# Side-chain replacements in a minibinder against an Aspergillus fumigatus membrane protein

The target is an integral membrane protein from Aspergillus fumigatus; the sequence used may represent only one domain. The site is largely helical, with aromatic and aliphatic side chains interspersed with lysines and arginines.

Target sequence: MSFIPTTLYYASAAIHAVSIPGHVLFGIREVDPAIATIPPSEKHALGKATATTAWDMVNALLAASALLNIQWSRVGVRTLEEKAIIWTTVLAGTFTGWRYFKVRSYAGLGCLWVAPWLTAGAMVYEKLGSAPLSRGHSGHLPIGSVVFHRFRAPSAICVLRWKSKYHTGFASEISGI

Starting design, a 68-residue minibinder with two helices: SKEEMREELLSAYKSQQIYFDKKMSELIKLIKKNGGKVTPEADKIFFEIASEGFIFVVLFMLALDELD

Modelled complex:
């Protein structure tokens, strides 16, 4: 494993791990008081228990994500299932982190946005032999650049064209590009 | 060749990053123009950008696994 993907995986693991105490503190300061405003009754008991359980279980997911990134820093990403874990985490983090962004709460975006995109970037570098090299160490996935006219079409079409060019089986399944 | 396939797939990824970065920058400018408030228009634009990005990601993931 080269230095760059190893470092990116490890940085993602560190963000997940550091997020555990932050998650606990946020729960004490913001989540527990908010749940406490819901009236104590049989009508709300399940909802309150579910919200608390979901919040607390996130600690296990942060730990699992940290451990997975440590493993990937050592041996890399191997299976389609591991790739799917990375991309589903990016998806879930992107949409759920947007909920926090809308209320101007940014603390959780470290583990919801930054860490998942670091992991995805690490995997792309590991498998394709390049980081986003033109951007150097500008940090996370950059926001805002002028695109070349060639790539103004939806990028999914570009990948479908790539599949069609190099793999006839995929093209026949997707109605070819 | 396998190296050509890898290079073209990486180019597609970089192009998606550039496109995503441009669209997100425009979205952030809109949010700043509205005093930092995420309006319903901004929310809709975010959903469109993110949904297109995930369609790319699904196809990219499958292509990457096939090449790997």
């Amino acid at each position: 494993m080269s230095f760059i993907p190893t470092t990116l995986y490890y940085a993602s693991a560190a963000i997940h791990a550091v997020s555990i105490p932050g998650h606990v503190l946020f729960g004490i300061r913001e989540v527990d008081p908010a749940i406490a405003t819901i009236p104590p009754s049989e009508k709300h008991a399940l909802g309150k228990a579910t919200a608390t359980t979901a919040w607390d279980m996130v600690n296990a997911l942060l730990a699992a994500s940290a451990l997975l990134n440590i493993q990937w820093s050592r041996v890399g990403v191997r299976t389609l299932e591991e790739k799917a874990i990375i991309w589903t985490t990016v998806l879930a983090g992107t949409f759920t982190g947007w909920r926090y962004f809308k209320v101007r709460s940014y603390a959780g975006l470290g583990c919801l946005w930054v860490a998942p995109w670091l992991t995805a970037g690490a995997m792309v570098y590991e498998k394709l032999g390049s980081a986003p090299l033109s951007r150097g160490h500008s940090g996370h996935l950059p926001i805002g650049s002028v695109v070349f006219h060639r790539f103004r079409a939806p990028s999914a079409i570009c990948v479908l064209r790539w599949k069609s060019k190099y793999h006839t089986g995929f093209a026949s399944e997707i109605s070819g590009i | 060749s396998k190296e050509e396939m890898r290079e073209e797939l990486l180019s597609a990824y970089k192009s998606q990053q550039i496109y995503f970065d441009k669209k997100m920058s425009e979205l952030i400018k809109l949010i700043k123009k509205n005093g930092g408030k995420v309006t319903p228009e901004a929310d809709k634009i975010f959903f469109e950008i993110a949904s297109e990005g995930f369609i790319f990601v699904v196809l990219f993931m499958l292509a990457l696994d096939e090449l790997d």

All structures and binding outcomes here come from computation, with nothing measured in the laboratory. Each step alters the working design, meaning the best so far, and is compared with it. Replaced residues always belong to the binder.

## Step 1: Phe56 to Tyr

Phe56, in the second helix, rests against target Ser155 and Val159. With tyrosine, predicted affinity decreases sharply, and the replacement is dropped. Tyr56 finds no stable partner and the binder repositions, perhaps because a hydroxyl is hard to accommodate in this close fit.

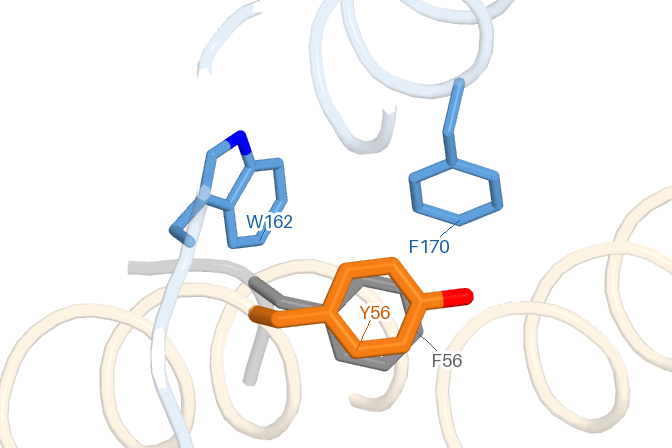
Phe56 to Tyr near target Trp162 and Phe170, with the old binder overlaid on the new pose (old side chain gray, new orange, target residues blue). These views use one predicted model apiece and draw its polar contacts as dashes; the discussion ignores those that don't recur across predictions.

## Step 2: Leu10 to Phe

Leu10, in the first helix, touches only target Leu128. The phenylalanine variant is predicted to bind better and becomes the working design. Its ring reaches target Val124, Tyr125, Leu128 and Gly129, probably covering nonpolar surface that leucine leaves exposed.

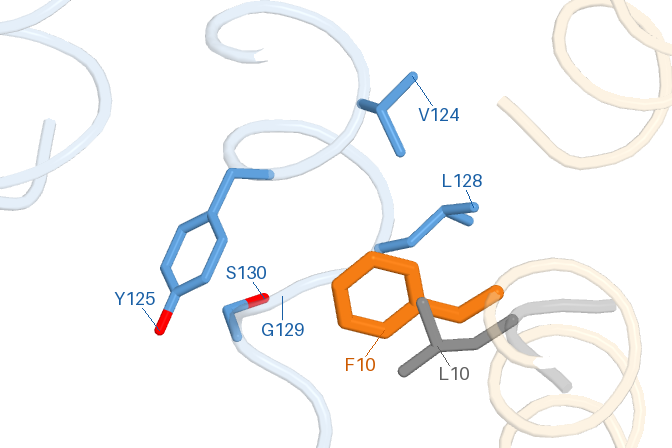
Leu10 to Phe, with target Val124, Tyr125, Leu128 and Gly129.

## Step 3: Ile55 to Val

Ile55, in the second helix, grazes target Ala156. Predicted affinity is essentially unchanged with valine, so isoleucine stays. Val55 makes the same marginal contact, suggesting that the extra carbon contributes little.

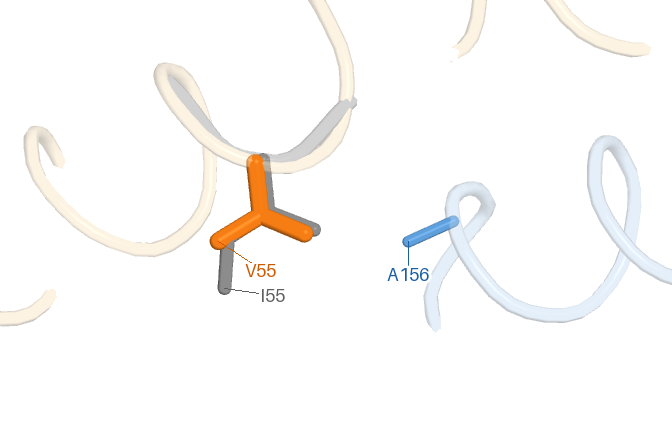
Ile55 to Val, with target Ala156.

## Step 4: Met61 to Phe and Leu64 to Gln

Late in the second helix, Met61 contacts target Leu80, Lys83, Ala84 and Trp87, while Leu64 contacts target Lys83, Met123, Lys127 and Leu128. This pair is expected to give a much weaker binder and is discarded. In an altered pose, Phe61 retains only Trp87 and Gln64 has no lasting contact. A polar amide may suit leucine's greasy surroundings poorly, but this step cannot separate the two replacements.

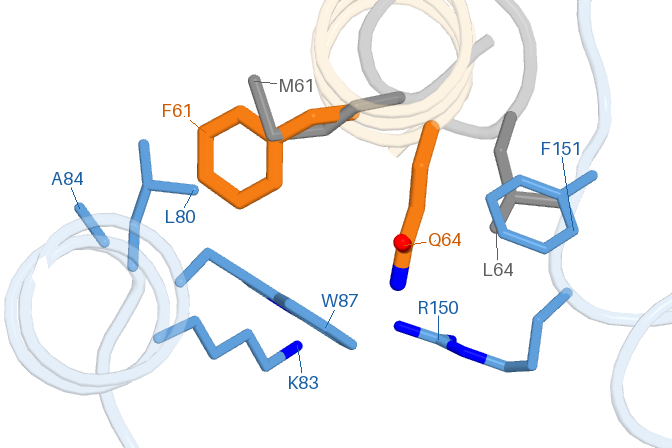
Met61 to Phe and Leu64 to Gln near target Leu80, Lys83, Ala84 and Trp87, with the old binder overlaid on the new pose.

## Step 5: Phe46 to Tyr

Phe46, early in the second helix, lies against target Thr94, Phe95 and Trp98. Predicted affinity is lower with tyrosine, and phenylalanine is retained. Tyr46 hydrogen-bonds to the target's Thr94 backbone and touches Trp98 and Trp113, but leaves Phe95. The new bond apparently fails to repay the cost of burying a hydroxyl and rearranging the aromatic contacts.

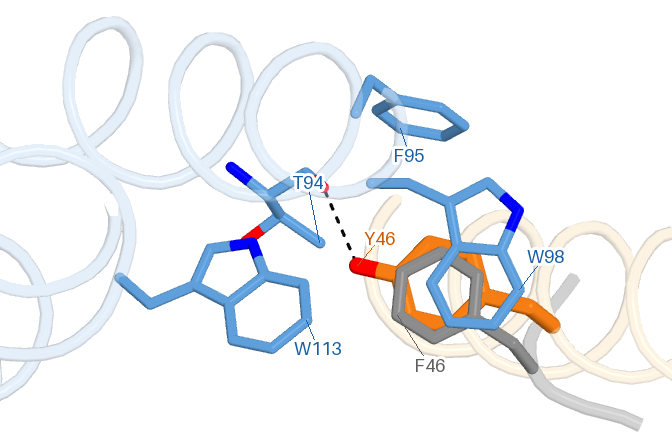
Phe46 to Tyr, with target Thr94, Phe95, Trp98 and Trp113.

## Step 6: Phe10 to Lys and Leu59 to Phe

Phe10 covers target Val124, Tyr125, Leu128 and Gly129; Leu59, in the second helix, meets target Val159 and Leu160. By the model, the double variant is far less likely to bind, and it is set aside. The binder shifts, with Lys10 touching only Leu128 and hydrogen-bonding to its backbone, while Phe59 trades Leu160 for target Trp162. Lost nonpolar coverage at position 10 is a plausible cause, although extra bulk at 59 may contribute.

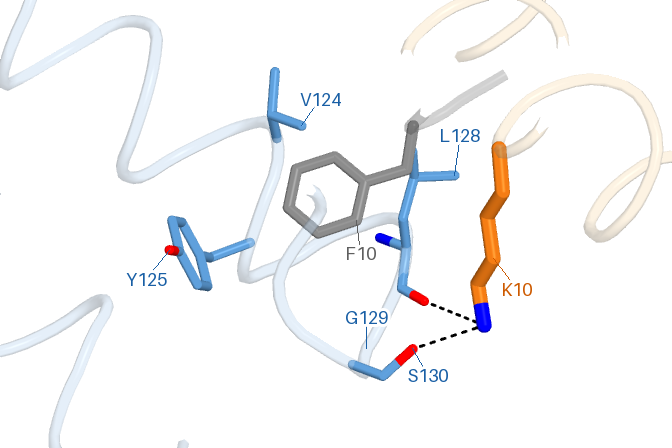
Phe10 to Lys, with target Val124, Tyr125, Leu128 and Gly129.

## Step 7: Tyr13 to Phe

Tyr13, in the first helix, sits against target Val124. Without its hydroxyl the design is predicted to bind worse, so tyrosine remains. Phe13 still touches Val124, but the pose changes and binder Glu66 loses its salt bridge to target Lys163. The local contacts do not explain why the hydroxyl matters.

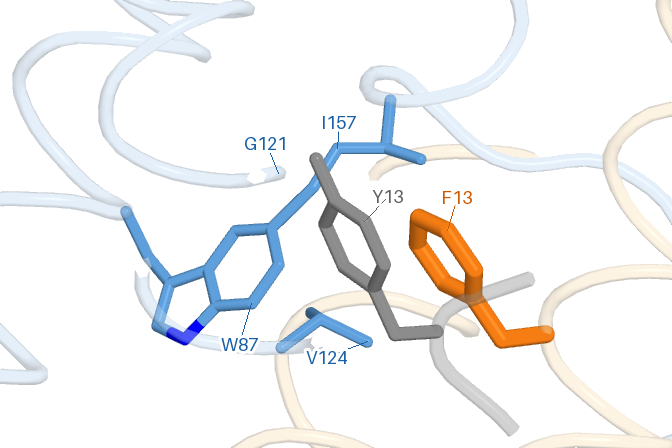
Tyr13 to Phe, with target Trp87, Gly121, Val124 and Ile157.

## Step 8: Leu59 to Ile

Leu59 adjoins target Val159 and Leu160. Isoleucine leaves predicted affinity about level and is not adopted. It keeps both partners, so this patch seems to accept either branching pattern in an aliphatic side chain of this size.

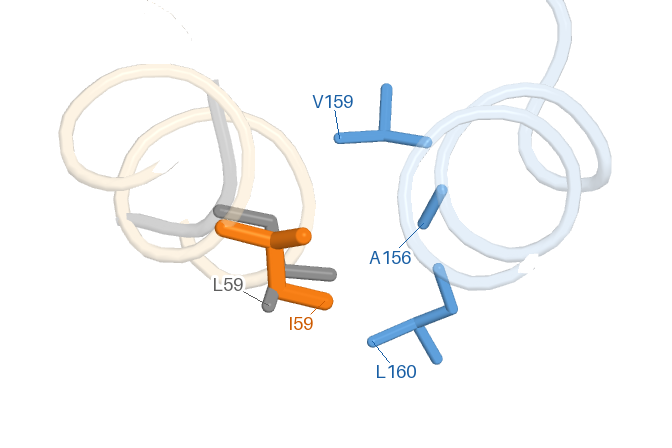
Leu59 to Ile, with target Ala156, Val159 and Leu160.

## Step 9: Glu3 to Pro

Glu3, near the binder's amino terminus, touches Ala131 in a target loop. The proline variant is about as likely to bind, by the model, and the working design stands. Pro3 only brushes Ala131. That contact appears dispensable, and proline is often tolerated in a helix's first turn.

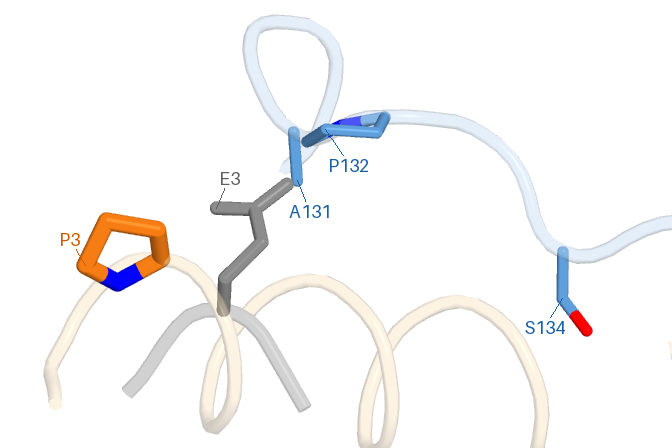
Glu3 to Pro, with target Ala131, Pro132 and Ser134.

## Step 10: Ile28 to Val

Ile28, late in the first helix, leans on target Phe101. Predicted affinity is much lower with valine, which is not kept. Val28 makes no persistent contact, and as the binder moves, its distant Arg6 and Leu9 lose target Leu128. The shorter side chain may fail to brace this end, though one lost carbon hardly explains so large an effect.

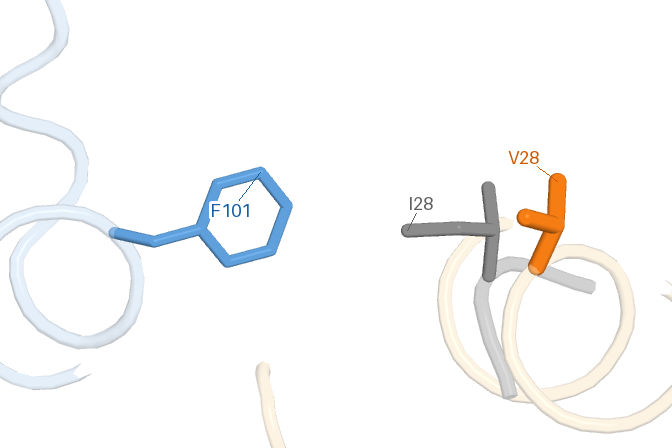
Ile28 to Val, with target Phe101.

## Step 11: Tyr19 to Ser and Val57 to Phe

Tyr19, midway along the first helix, touches target Arg152 and Pro154 and hydrogen-bonds to the Arg152 backbone. Val57, in the second helix, contacts target Trp87 and Leu91. Together the replacements barely alter predicted affinity, and neither is carried forward. Ser19 loses touch with the target, while Phe57 meets target Trp117 and binder Phe54 and Val58 pick up Trp87. Gains and losses may cancel.

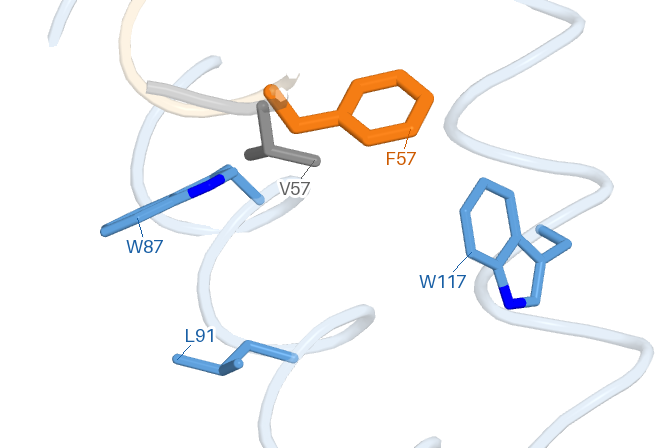
Val57 to Phe, with target Trp87, Leu91 and Trp117.

## Step 12: Ser15 to Tyr and Ile31 to Trp

In the first helix, Ser15 skims target Ser155 and Ile31 contacts target Phe101. The variant is predicted to bind about equally well, so the working design is unchanged. Tyr15 hydrogen-bonds to the target backbone from Phe151 to Ala153 and touches Ser155 and Cys158; Trp31 keeps Phe101 and adds target Tyr106. The added contacts bring no evident benefit, possibly because they lie at the rim.

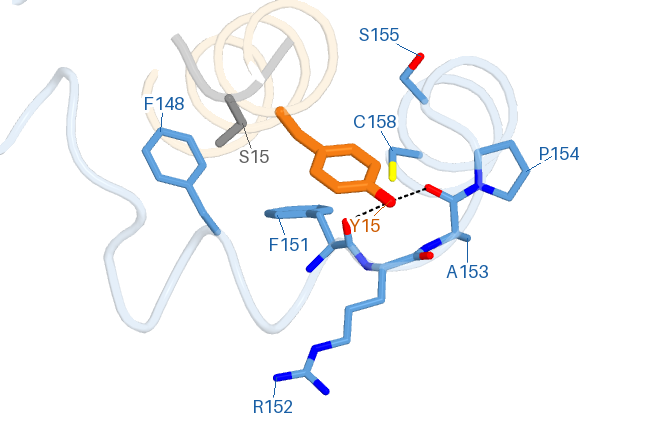
Ser15 to Tyr, with target Phe151, Arg152, Ala153, Ser155 and Cys158.

## Step 13: Gly53 to Val and Met61 to Phe

Gly53, midway along the second helix, has no regular target partner, while Met61 contacts target Leu80, Lys83, Ala84 and Trp87. Predicted affinity increases, and both replacements enter the working design. Val53 reaches target Trp117, as does binder Gln17, and Phe61 preserves methionine's partners. Valine may fill a gap and the ring may fit more firmly, but neither can be credited alone. That Phe61 is accommodated here points toward Gln64 as the liability in step 4.

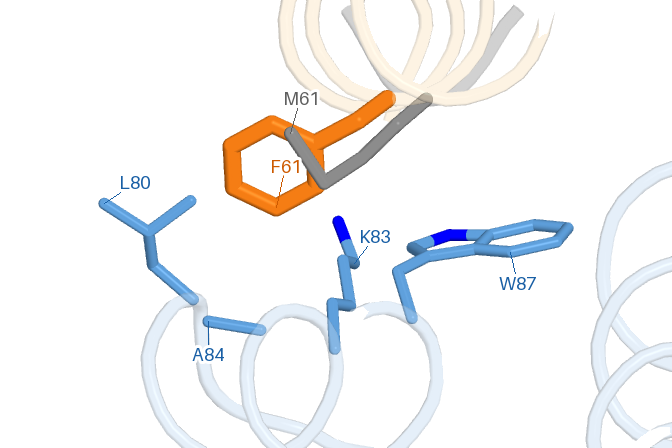
Met61 to Phe, with target Leu80, Lys83, Ala84 and Trp87.

## Step 14: Tyr13 to Phe and Ala63 to Val

Tyr13 touches target Val124, and Ala63, late in the second helix, touches target Trp162. Predicted affinity decreases steeply, and the pair is rejected. Neither new residue holds a contact in the displaced pose, and binder Met5 loses its backbone hydrogen bond to Trp162. Phe13 was already unfavorable alone; valine may add crowding beside the tryptophan.

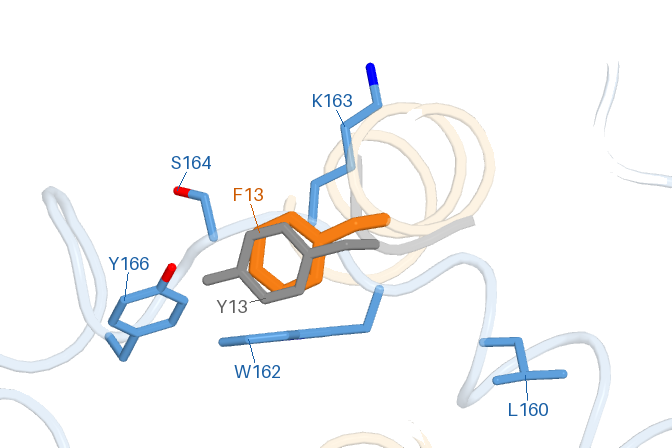
Tyr13 to Phe near target Leu160, Trp162, Lys163 and Tyr166, with the old binder overlaid on the new pose.

## Step 15: Glu4 to Phe and Phe47 to Met

Glu4, early in the first helix, lightly contacts target Lys165 and Tyr166; Phe47, in the second, lies against target Phe95 and Trp98. Predicted affinity holds roughly steady, and the replacements are not retained. The pose moves, leaving Phe4 just brushing target Ser134 and Met47 touching only Phe95. New contacts elsewhere, such as binder Ile31 with Trp98, may offset the losses.

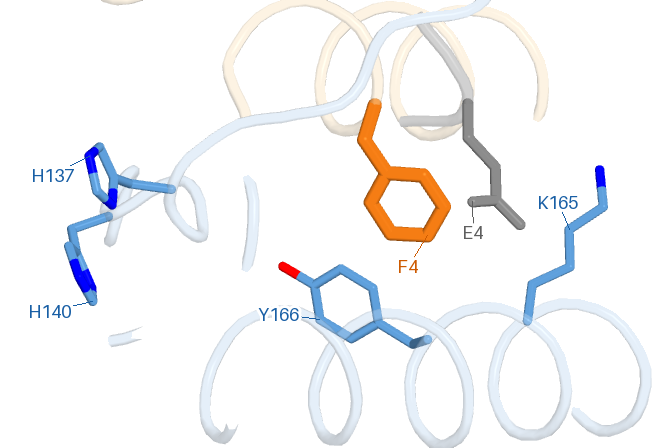
Glu4 to Phe, with target His137, His140, Lys165 and Tyr166.

## Step 16: Phe10 to Met

Phe10 spans target Val124, Tyr125, Leu128 and Gly129. The methionine variant is expected to be a far weaker binder, so phenylalanine stays. The binder reorients and Met10 reaches only Leu128, as leucine and lysine did. A broad ring, rather than hydrophobicity alone, seems necessary to cover this patch.

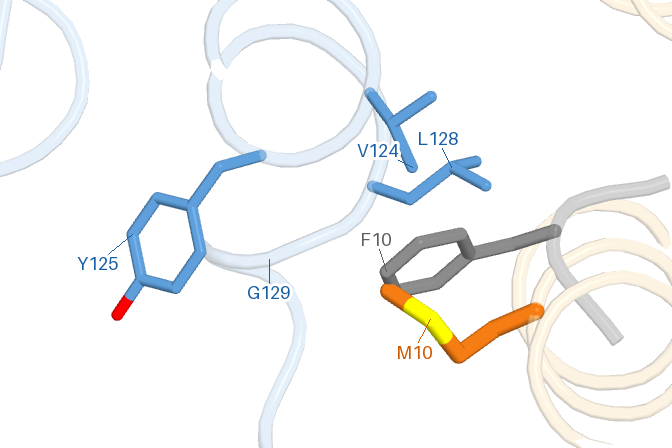
Phe10 to Met, with target Val124, Tyr125, Leu128 and Gly129.

## The final design

The best design overall comes from step 13 and carries Leu10 to Phe, Gly53 to Val and Met61 to Phe. Its predicted affinity is higher than the starting design's, and its interface is modelled with confidence.

Final sequence: SKEEMREELFSAYKSQQIYFDKKMSELIKLIKKNGGKVTPEADKIFFEIASEVFIFVVLFFLALDELD

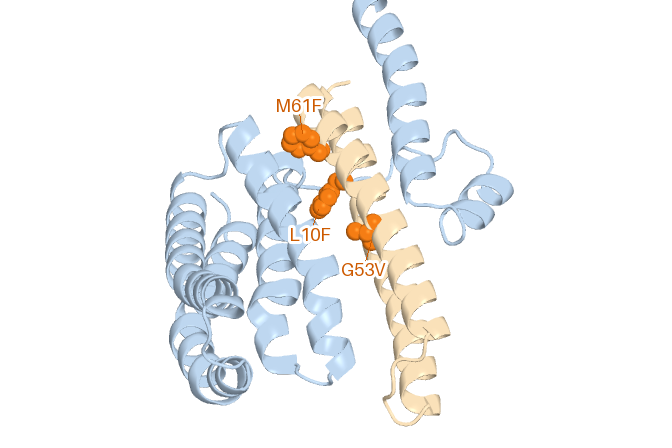
The final complex, with the target pale blue, the binder pale orange and side chains differing from the start as orange spheres.

## What the predictions favor against this target

The predictions favor a largely nonpolar face across both helices. In the first, they prefer phenylalanine at 10 over target Val124, Tyr125, Leu128 and Gly129, tyrosine at 13 beside Val124, and isoleucine at 28. In the second, they prefer phenylalanine at 46 against target Trp98 and at 56 against Val159, with leucine or isoleucine at 59. Val53 near target Trp117 and Phe61 near Trp87 are favored as a pair.

Around this core, binder Glu8, Asp43, Asp65, Glu66 and Asp68 form modelled salt bridges with target lysines, although none was varied.

The predictions argue against hydroxyls at 46 and 56, removing the hydroxyl at 13, shortening 28, and giving up the ring at 10. A polar residue at 64 and extra bulk at 63 are also suspect, though each was tried only alongside another replacement. Changes at peripheral positions, even those adding contacts, bring no predicted gain.